The binder covers a patch of a fibroblast growth factor from Panheteroptera in which strands bearing aromatic and aliphatic side chains lie beside loops rich in lysine, arginine and polar amides. It is a 72-residue minibinder, with an acidic N-terminal loop followed by two helices.

Target sequence: MDEIDDIHYGNPHYGYRMRLFSRTGHHLTILPNEKVLGINDDSGDLAEYEILEFTSAGDVGEVRIRGVYTNLYLSMDEEGNLYGEENPRDEATIFKESTLGQYNTYLSKKYADKNWYVGIKKNGKPKPAHRTALGQNAIKFLPIRIE

Starting binder: QDDDDDDDDEDPFSIEGIIANIKFALRVIGHIALQLKQNYNLSREEFLTAFRERATQFLAEQAQDIADEAAQ

This is the structural model for those sequences.
Amino acid sequence: MDEIDDIHYGNPHYGYRMRLFSRTGHHLTILPNEKVLGINDDSGDLAEYEILEFTSAGDVGEVRIRGVYTNLYLSMDEEGNLYGEENPRDEATIFKESTLGQYNTYLSKKYADKNWYVGIKKNGKPKPAHRTALGQNAIKFLPIRIE
Amino acid sequence: QDDDDDDDDEDPFSIEGIIANIKFALRVIGHIALQLKQNYNLSREEFLTAFRERATQFLAEQAQDIADEAAQ
């Protein structure tokens, strides 16, 4: 037992708080009204809603992404729109995390056969998943560990 | 595509694309500095060493990403 060491050592993607900084220059944000968008202002009133926690969804590379302050999970509906989901066990909250260079991408597990990715457009609005594709800046995220 | 919310990526070799890449890199470098300041109890010398290392690594990877894109 090591009283000096605490739970913060270990996998930097799981159990720690992070921000996801999109290649398009926005922090992925889950609001209390269940809307998802990118915020470009690090000092604004909404900065708390940029804080995310990643947890394993069971299979290797599969994660759920929780907005820490809202307790809402990133989710995707059948039309390819992002939203914050209250039910942590909903299948639409599972994303396949992959590495692409120095970035991570997040593919919807429920809609993987459609190649629907989490994306944030240059203007900060969510990108409709049917317009997402590998190679786009909108689907690339740089994880920034907060703690 | 005729609305104001065009979501296509800028040409990385246009003036607009070059500026966007520079702005993005500066944001990342700022986050590296903040992360080191907030998450570690570093002396000034330790901070400068770690910052230089991480910022240099990021910039090298960014340059490689751009070079790989150009080779396509």

Every structure here, and every gain, loss or tie, is computed rather than measured. Each step makes one or more substitutions in the parent sequence, meaning the best design so far, and is compared with it.

## Step 1: V28A

What happens when V28, in the binder's first helix, shrinks to alanine?

Result: The variant ranks lower. Valine lies against target F21 and L142, whereas alanine reaches only F21. The binder shifts, and its loop loses contacts with target K122, K127 and R131. A lone methyl group probably leaves this hydrophobic spot underfilled.

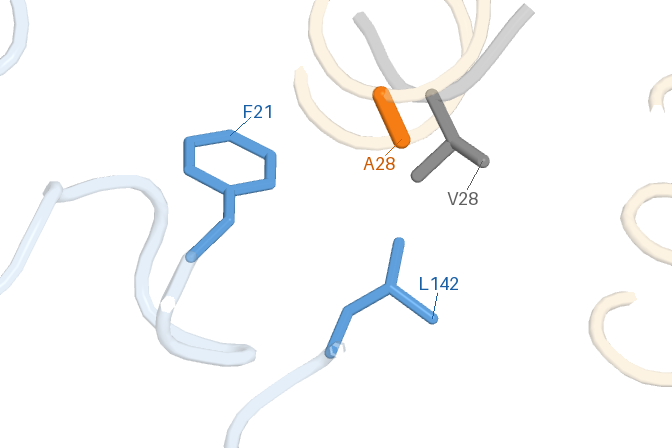
V28A beside target F21 and L142, with the old side chain gray, the new one orange and target residues blue. In every panel, a dashed line is a polar contact in that particular model; only those that persist from model to model count as bonds in the text.

## Step 2: D9E

How does the binder's loop respond to the slightly longer acid of D9E?

Result: The substitution is predicted to destabilize the complex. D9 rests on target N137 and hydrogen-bonds to its backbone, but E9 finds no lasting partner here. Binder D7 also loses contacts with target K121, K127 and R131. Keeping the charge is apparently not enough to preserve the loop's fit.

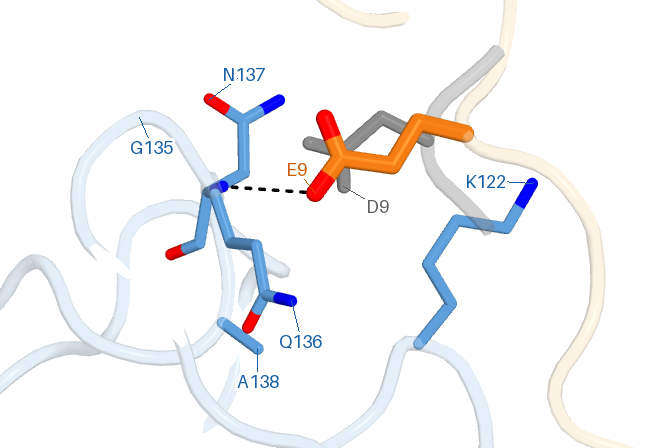
D9E near target Q136, N137 and A138.

## Step 3: H31N and E61T

What follows from making H31N in the first helix and E61T in the second?

Result: The design ranks far lower, and no reliable binding arrangement is predicted. In the parent sequence, H31 sits against target F21, H27 and I144, and E61 against target Q102. Both replacements are smaller and may cover less surface, but their effects cannot be separated.

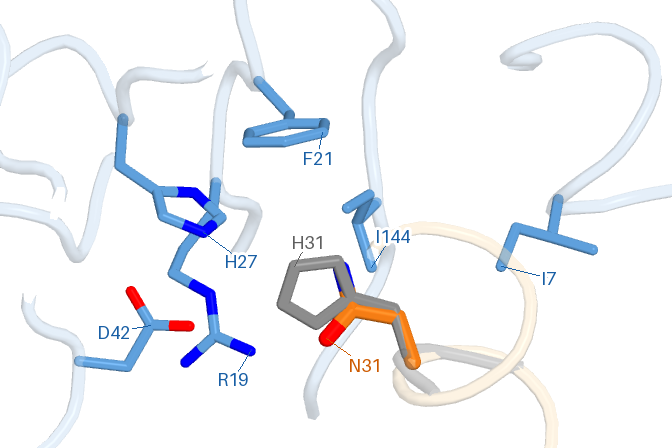
H31N among target F21, H27, D42 and I144.

## Step 4: D6G, D8V and Q62L

How does the binder fare with D6G and D8V in the loop and Q62L in the second helix?

Result: These substitutions are predicted to stabilize the complex, and all are carried forward. D6 only grazes target K122, whereas G6 forms a backbone-to-backbone hydrogen bond with it, perhaps helped by glycine's flexibility. V8 keeps the backbone bond that D8 makes to K122. L62 gives up glutamine's hydrogen bonds to target Q102 and Y103, while binder D65 gains one to Y103. No single substitution can be credited.

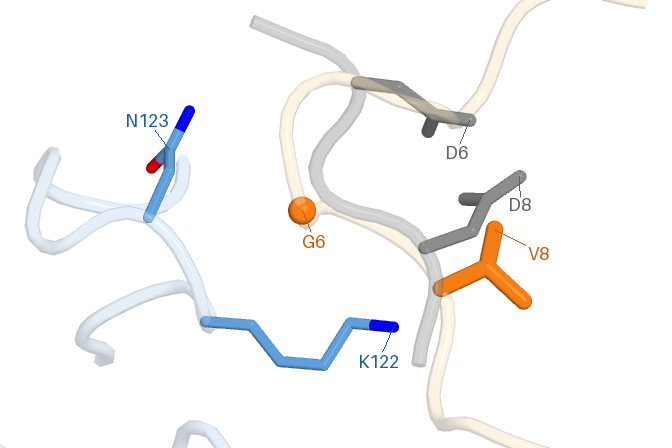
D6G and D8V near target K122 and N123, with the old binder laid onto the new pose.

## Step 5: D9T, R54W and L62W

What is the effect of D9T in the loop, with R54W and L62W in the second helix?

Result: The variant ranks much lower, with no trustworthy placement on the target. The aspartate that bonds to target N137 is gone, and tryptophans replace residues that only brush the target: R54 near I4, and L62 near R23, Q102 and Y103. Loss of the loop anchor or crowding by the rings could be responsible.

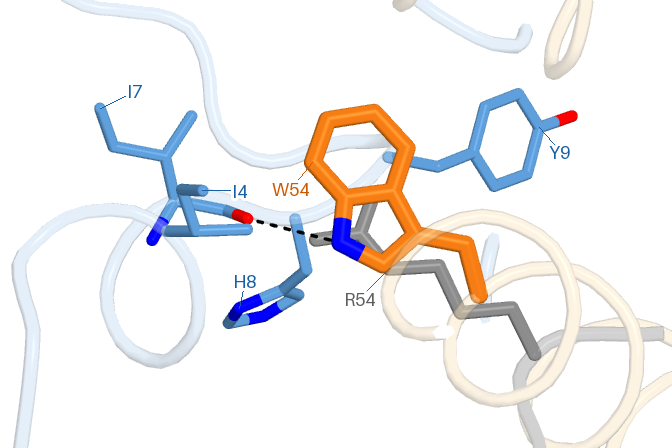
R54W near target I4, I7, H8 and Y9.

## Step 6: D7A and D9E

What do the loop substitutions D7A and D9E do together?

Result: They are predicted to destabilize the complex. D7 rests on target K121 and forms salt bridges with K127 and R131, none of which alanine retains. This time E9 does hydrogen-bond to target N137, so glutamate can reach it, but binder G6 and V8 lose their bonds to target K122. Removing an acid from this basic cluster plausibly hurts, although D9E also ranks lower alone.

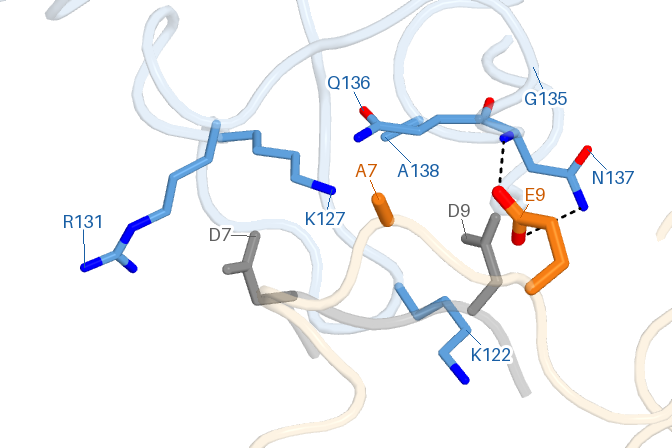
D7A and D9E near target K122, K127, R131 and N137.

## Step 7: D4E and H31L

Where does the design rank with D4E in the loop and H31L in the first helix?

Result: It ranks higher and becomes the parent sequence. Neither acid at position 4 holds a target contact. H31 touches target F21 and I144 in the previous design, and L31 touches these and H27 as well. A nonpolar side chain should suit this largely hydrophobic surface, making leucine the likelier contributor, though it is not tested alone.

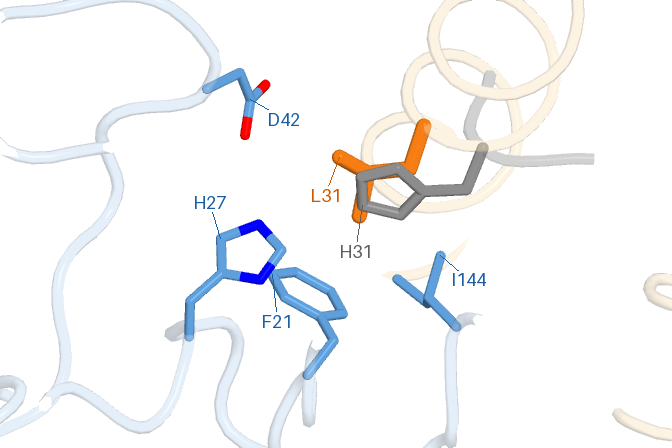
H31L beside target F21, H27, D42 and I144.

## Step 8: D9N, F24W and R27K

What comes of combining D9N in the loop with F24W and R27K in the first helix?

Result: A large destabilization is predicted, and the binder changes position. N9 loses target N137. W24 stays on target R23 and bonds to its backbone, but leaves F21, which phenylalanine contacts. K27 retains target F21 and N40 without arginine's salt bridge to D42. Each substitution looks conservative, yet each sacrifices an interaction, and any of them may contribute.

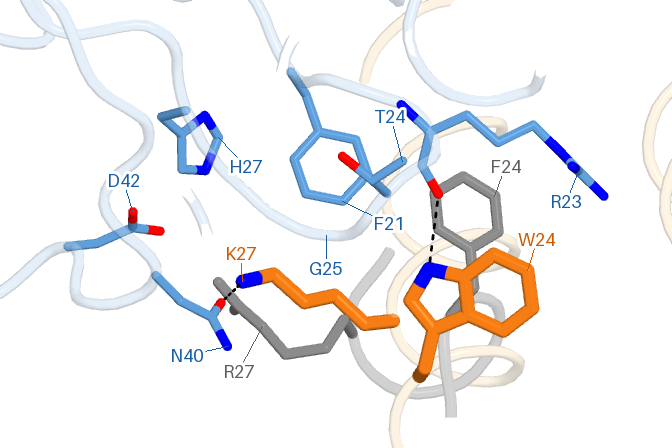
F24W and R27K near target F21, R23, N40 and D42.

## Step 9: Y40W

Does Y40W, in the loop after the binder's first helix, change the ranking?

Result: The ranking is essentially unchanged, and the parent sequence stays. Neither ring makes a persistent target contact, so the larger aromatic surface presumably has nothing to engage.

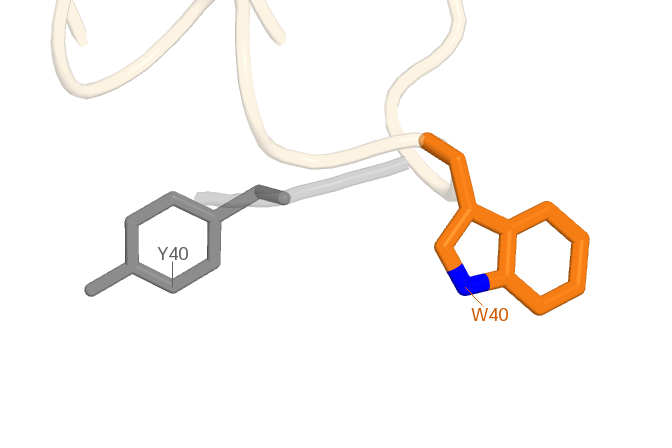
Y40W, with the old binder laid onto the new pose and no target residue close enough to draw.

## Step 10: D65E

What does lengthening D65 to glutamate do in the second helix?

Result: D65E is predicted to stabilize the complex and is kept. Aspartate hydrogen-bonds to target Q102 and Y103. Glutamate drops the Q102 bond but keeps the one to Y103, lies against that residue, and forms salt bridges with target R23 and K140. The gain belongs to this substitution alone, probably because the extra methylene brings the carboxylate within reach of the positive charges.

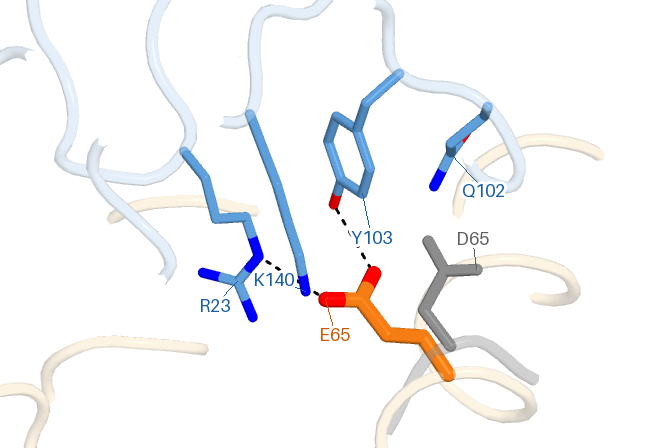
D65E among target R23, Q102, Y103 and K140.

## Step 11: D11P, V28T and E61N

How does the design respond to D11P in the loop, V28T in the first helix and E61N in the second?

Result: It ranks about level with the parent sequence, which is retained. Position 11 has no stable target contact either way. T28 loses target F21 but, unlike alanine, keeps L142, suggesting that a valine-like shape helps. N61 stays against target Q102 and adds a hydrogen bond to it, with no net benefit for the combination.

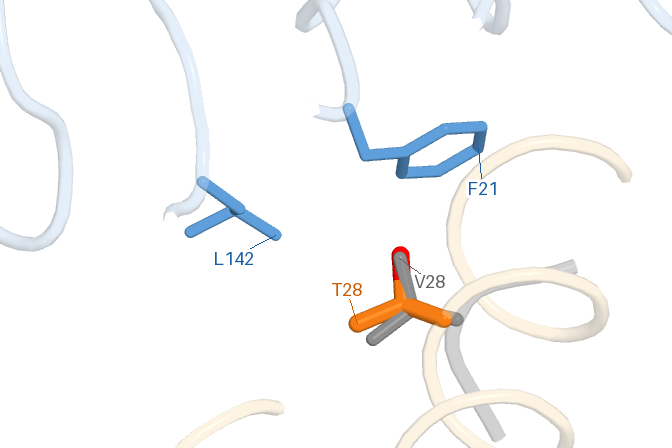
V28T beside target F21 and L142.

## Step 12: L26I

What happens when L26 in the first helix becomes its isomer, isoleucine?

Result: The predicted effect is neutral, and L26I is not adopted. Neither residue engages the target, and the swap preserves size and hydrophobicity, which probably explains the tie.

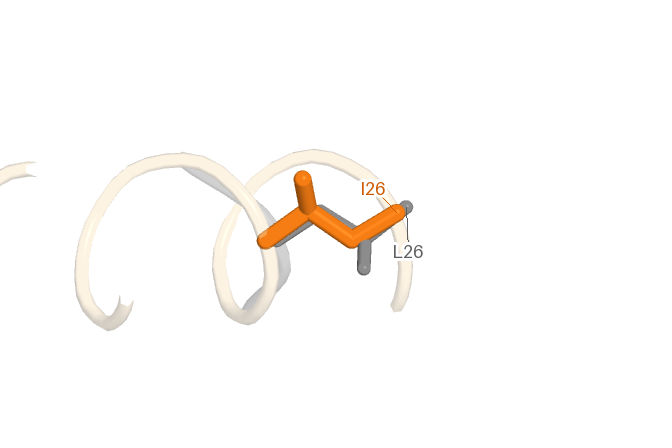
L26I, with no target residue near enough to be shown.

## Step 13: D3S and E61N

How do D3S, near the N-terminus, and E61N, in the second helix, compare with the parent sequence?

Result: The two designs rank about equally, so neither substitution is kept. Position 3 forms no lasting target contact before or after. N61 again hydrogen-bonds to target Q102, as amides readily do with each other, but an added bond need not improve a design.

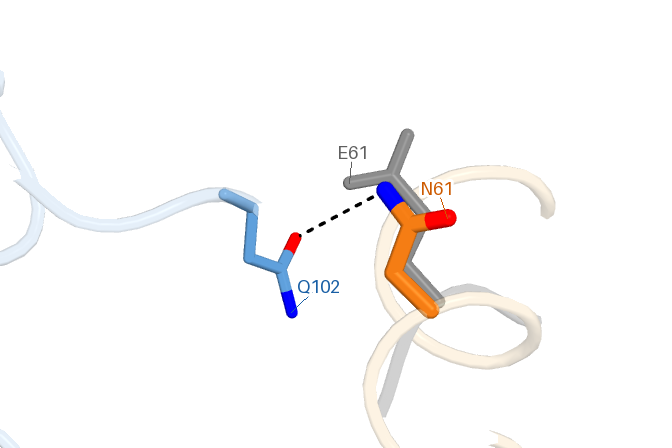
E61N beside target Q102.

## Step 14: Q35V and F58L

What is the effect of Q35V in the first helix together with F58L in the second?

Result: Predicted stability hardly changes, and the parent sequence stands. Q35 lies on target I144 and bonds to the backbone of R145, whereas V35 touches target D6 instead. L58 only skims target Q102, on which phenylalanine rests. Binder R27 regains a bond to the backbone of target G25, so the lost contacts may be either minor or offset.

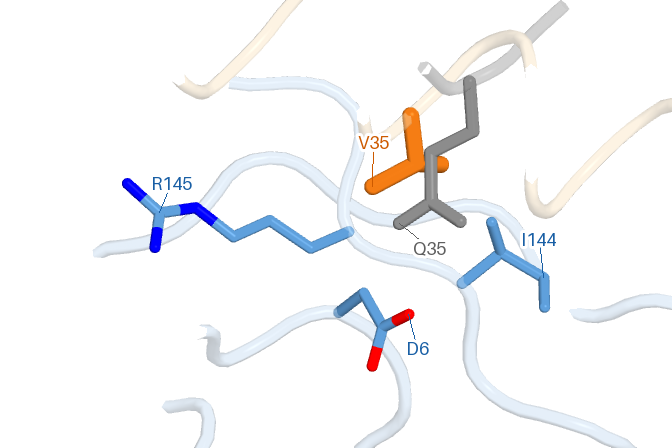
Q35V near target D6, I144 and R145.

## Step 15: V28T, Q38A and E61N

What if V28T and E61N are joined by Q38A in the first helix?

Result: This variant ranks much the same and is set aside. T28 again keeps target L142 without F21, and N61 bonds to target Q102. Alanine removes only the faint contact of Q38 with target R19. Binder F24 now also reaches L142, which may help compensate.

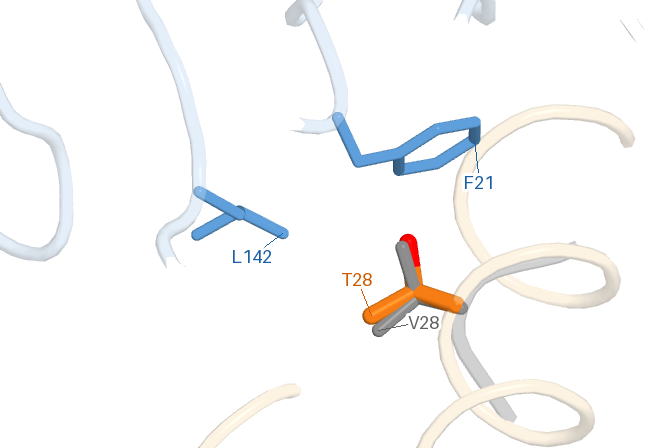
V28T next to target F21 and L142.

## Step 16: I22T

What does placing a polar side chain in the first helix, through I22T, do?

Result: No appreciable change is predicted, and isoleucine stays. Neither side chain has a sustained target contact, so the interface is probably indifferent to this change in polarity.

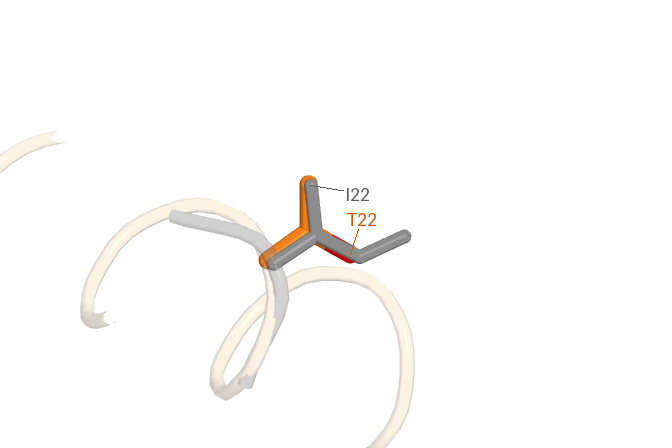
I22T, with no target residue within drawing range.

## Step 17: F24I and F58Y

How does the complex fare with F24I in the first helix and F58Y in the second?

Result: The pair is predicted to destabilize it and is not kept. F24 nestles against target F21, R23 and Y103, but I24 meets K122 instead as the binder shifts. Y58 moves from target Q102 to R23, and the loop loses its bonds from V8 to target K122 and from D9 to N137. Losing the flat ring at position 24 is a plausible cause, although F58Y may contribute.

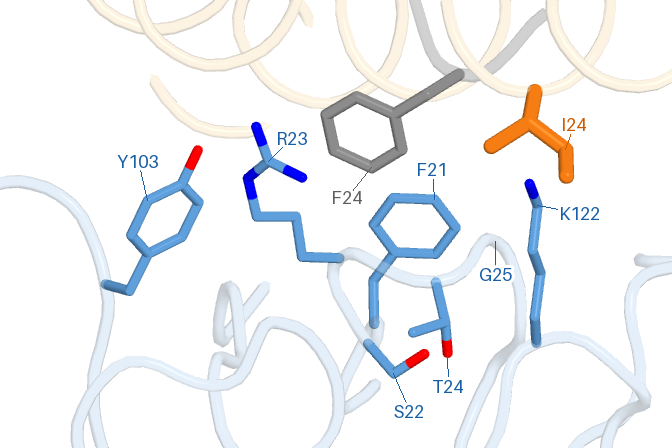
F24I near target F21, R23, Y103 and K122.

## What this target wants

The best design is the one from step 10, carrying D4E, D6G, D8V, H31L, Q62L and D65E. It ranks far higher than the starting binder, and its interface is predicted with confidence.

Final binder: QDDEDGDVDEDPFSIEGIIANIKFALRVIGLIALQLKQNYNLSREEFLTAFRERATQFLAELAQEIADEAAQ

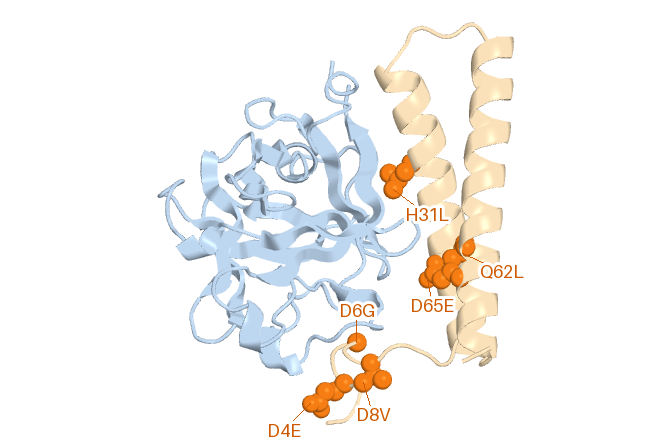
The whole final complex, with the target pale blue, the binder pale orange and side chains that differ from the start as orange spheres.

The predictions favor a first helix that covers target F21 and its neighbors: phenylalanine at binder position 24, valine or similarly shaped threonine at 28, and leucine at 31. Arginine at 27, which hydrogen-bonds to target N40, is also retained. The preferences at 24, 27 and 31 rest on combined substitutions and are less certain.

Around that core, they favor well-placed acids: glutamate at binder position 65 for target R23 and K140, aspartate at 7 for target K127 and R131, and aspartate at 9 for target N137. Binder positions 6 and 8 hold target K122 through the backbone and accept glycine and valine.

The substitutions tried at binder positions 22, 26 and 40, which lack steady target contacts, make little difference. The predictions argue against shrinking position 28 to alanine or lengthening D9 and, more tentatively, against other replacements of D9, removing the charge at 7, replacing F24, putting asparagine at 31, or placing tryptophans at 54 and 62.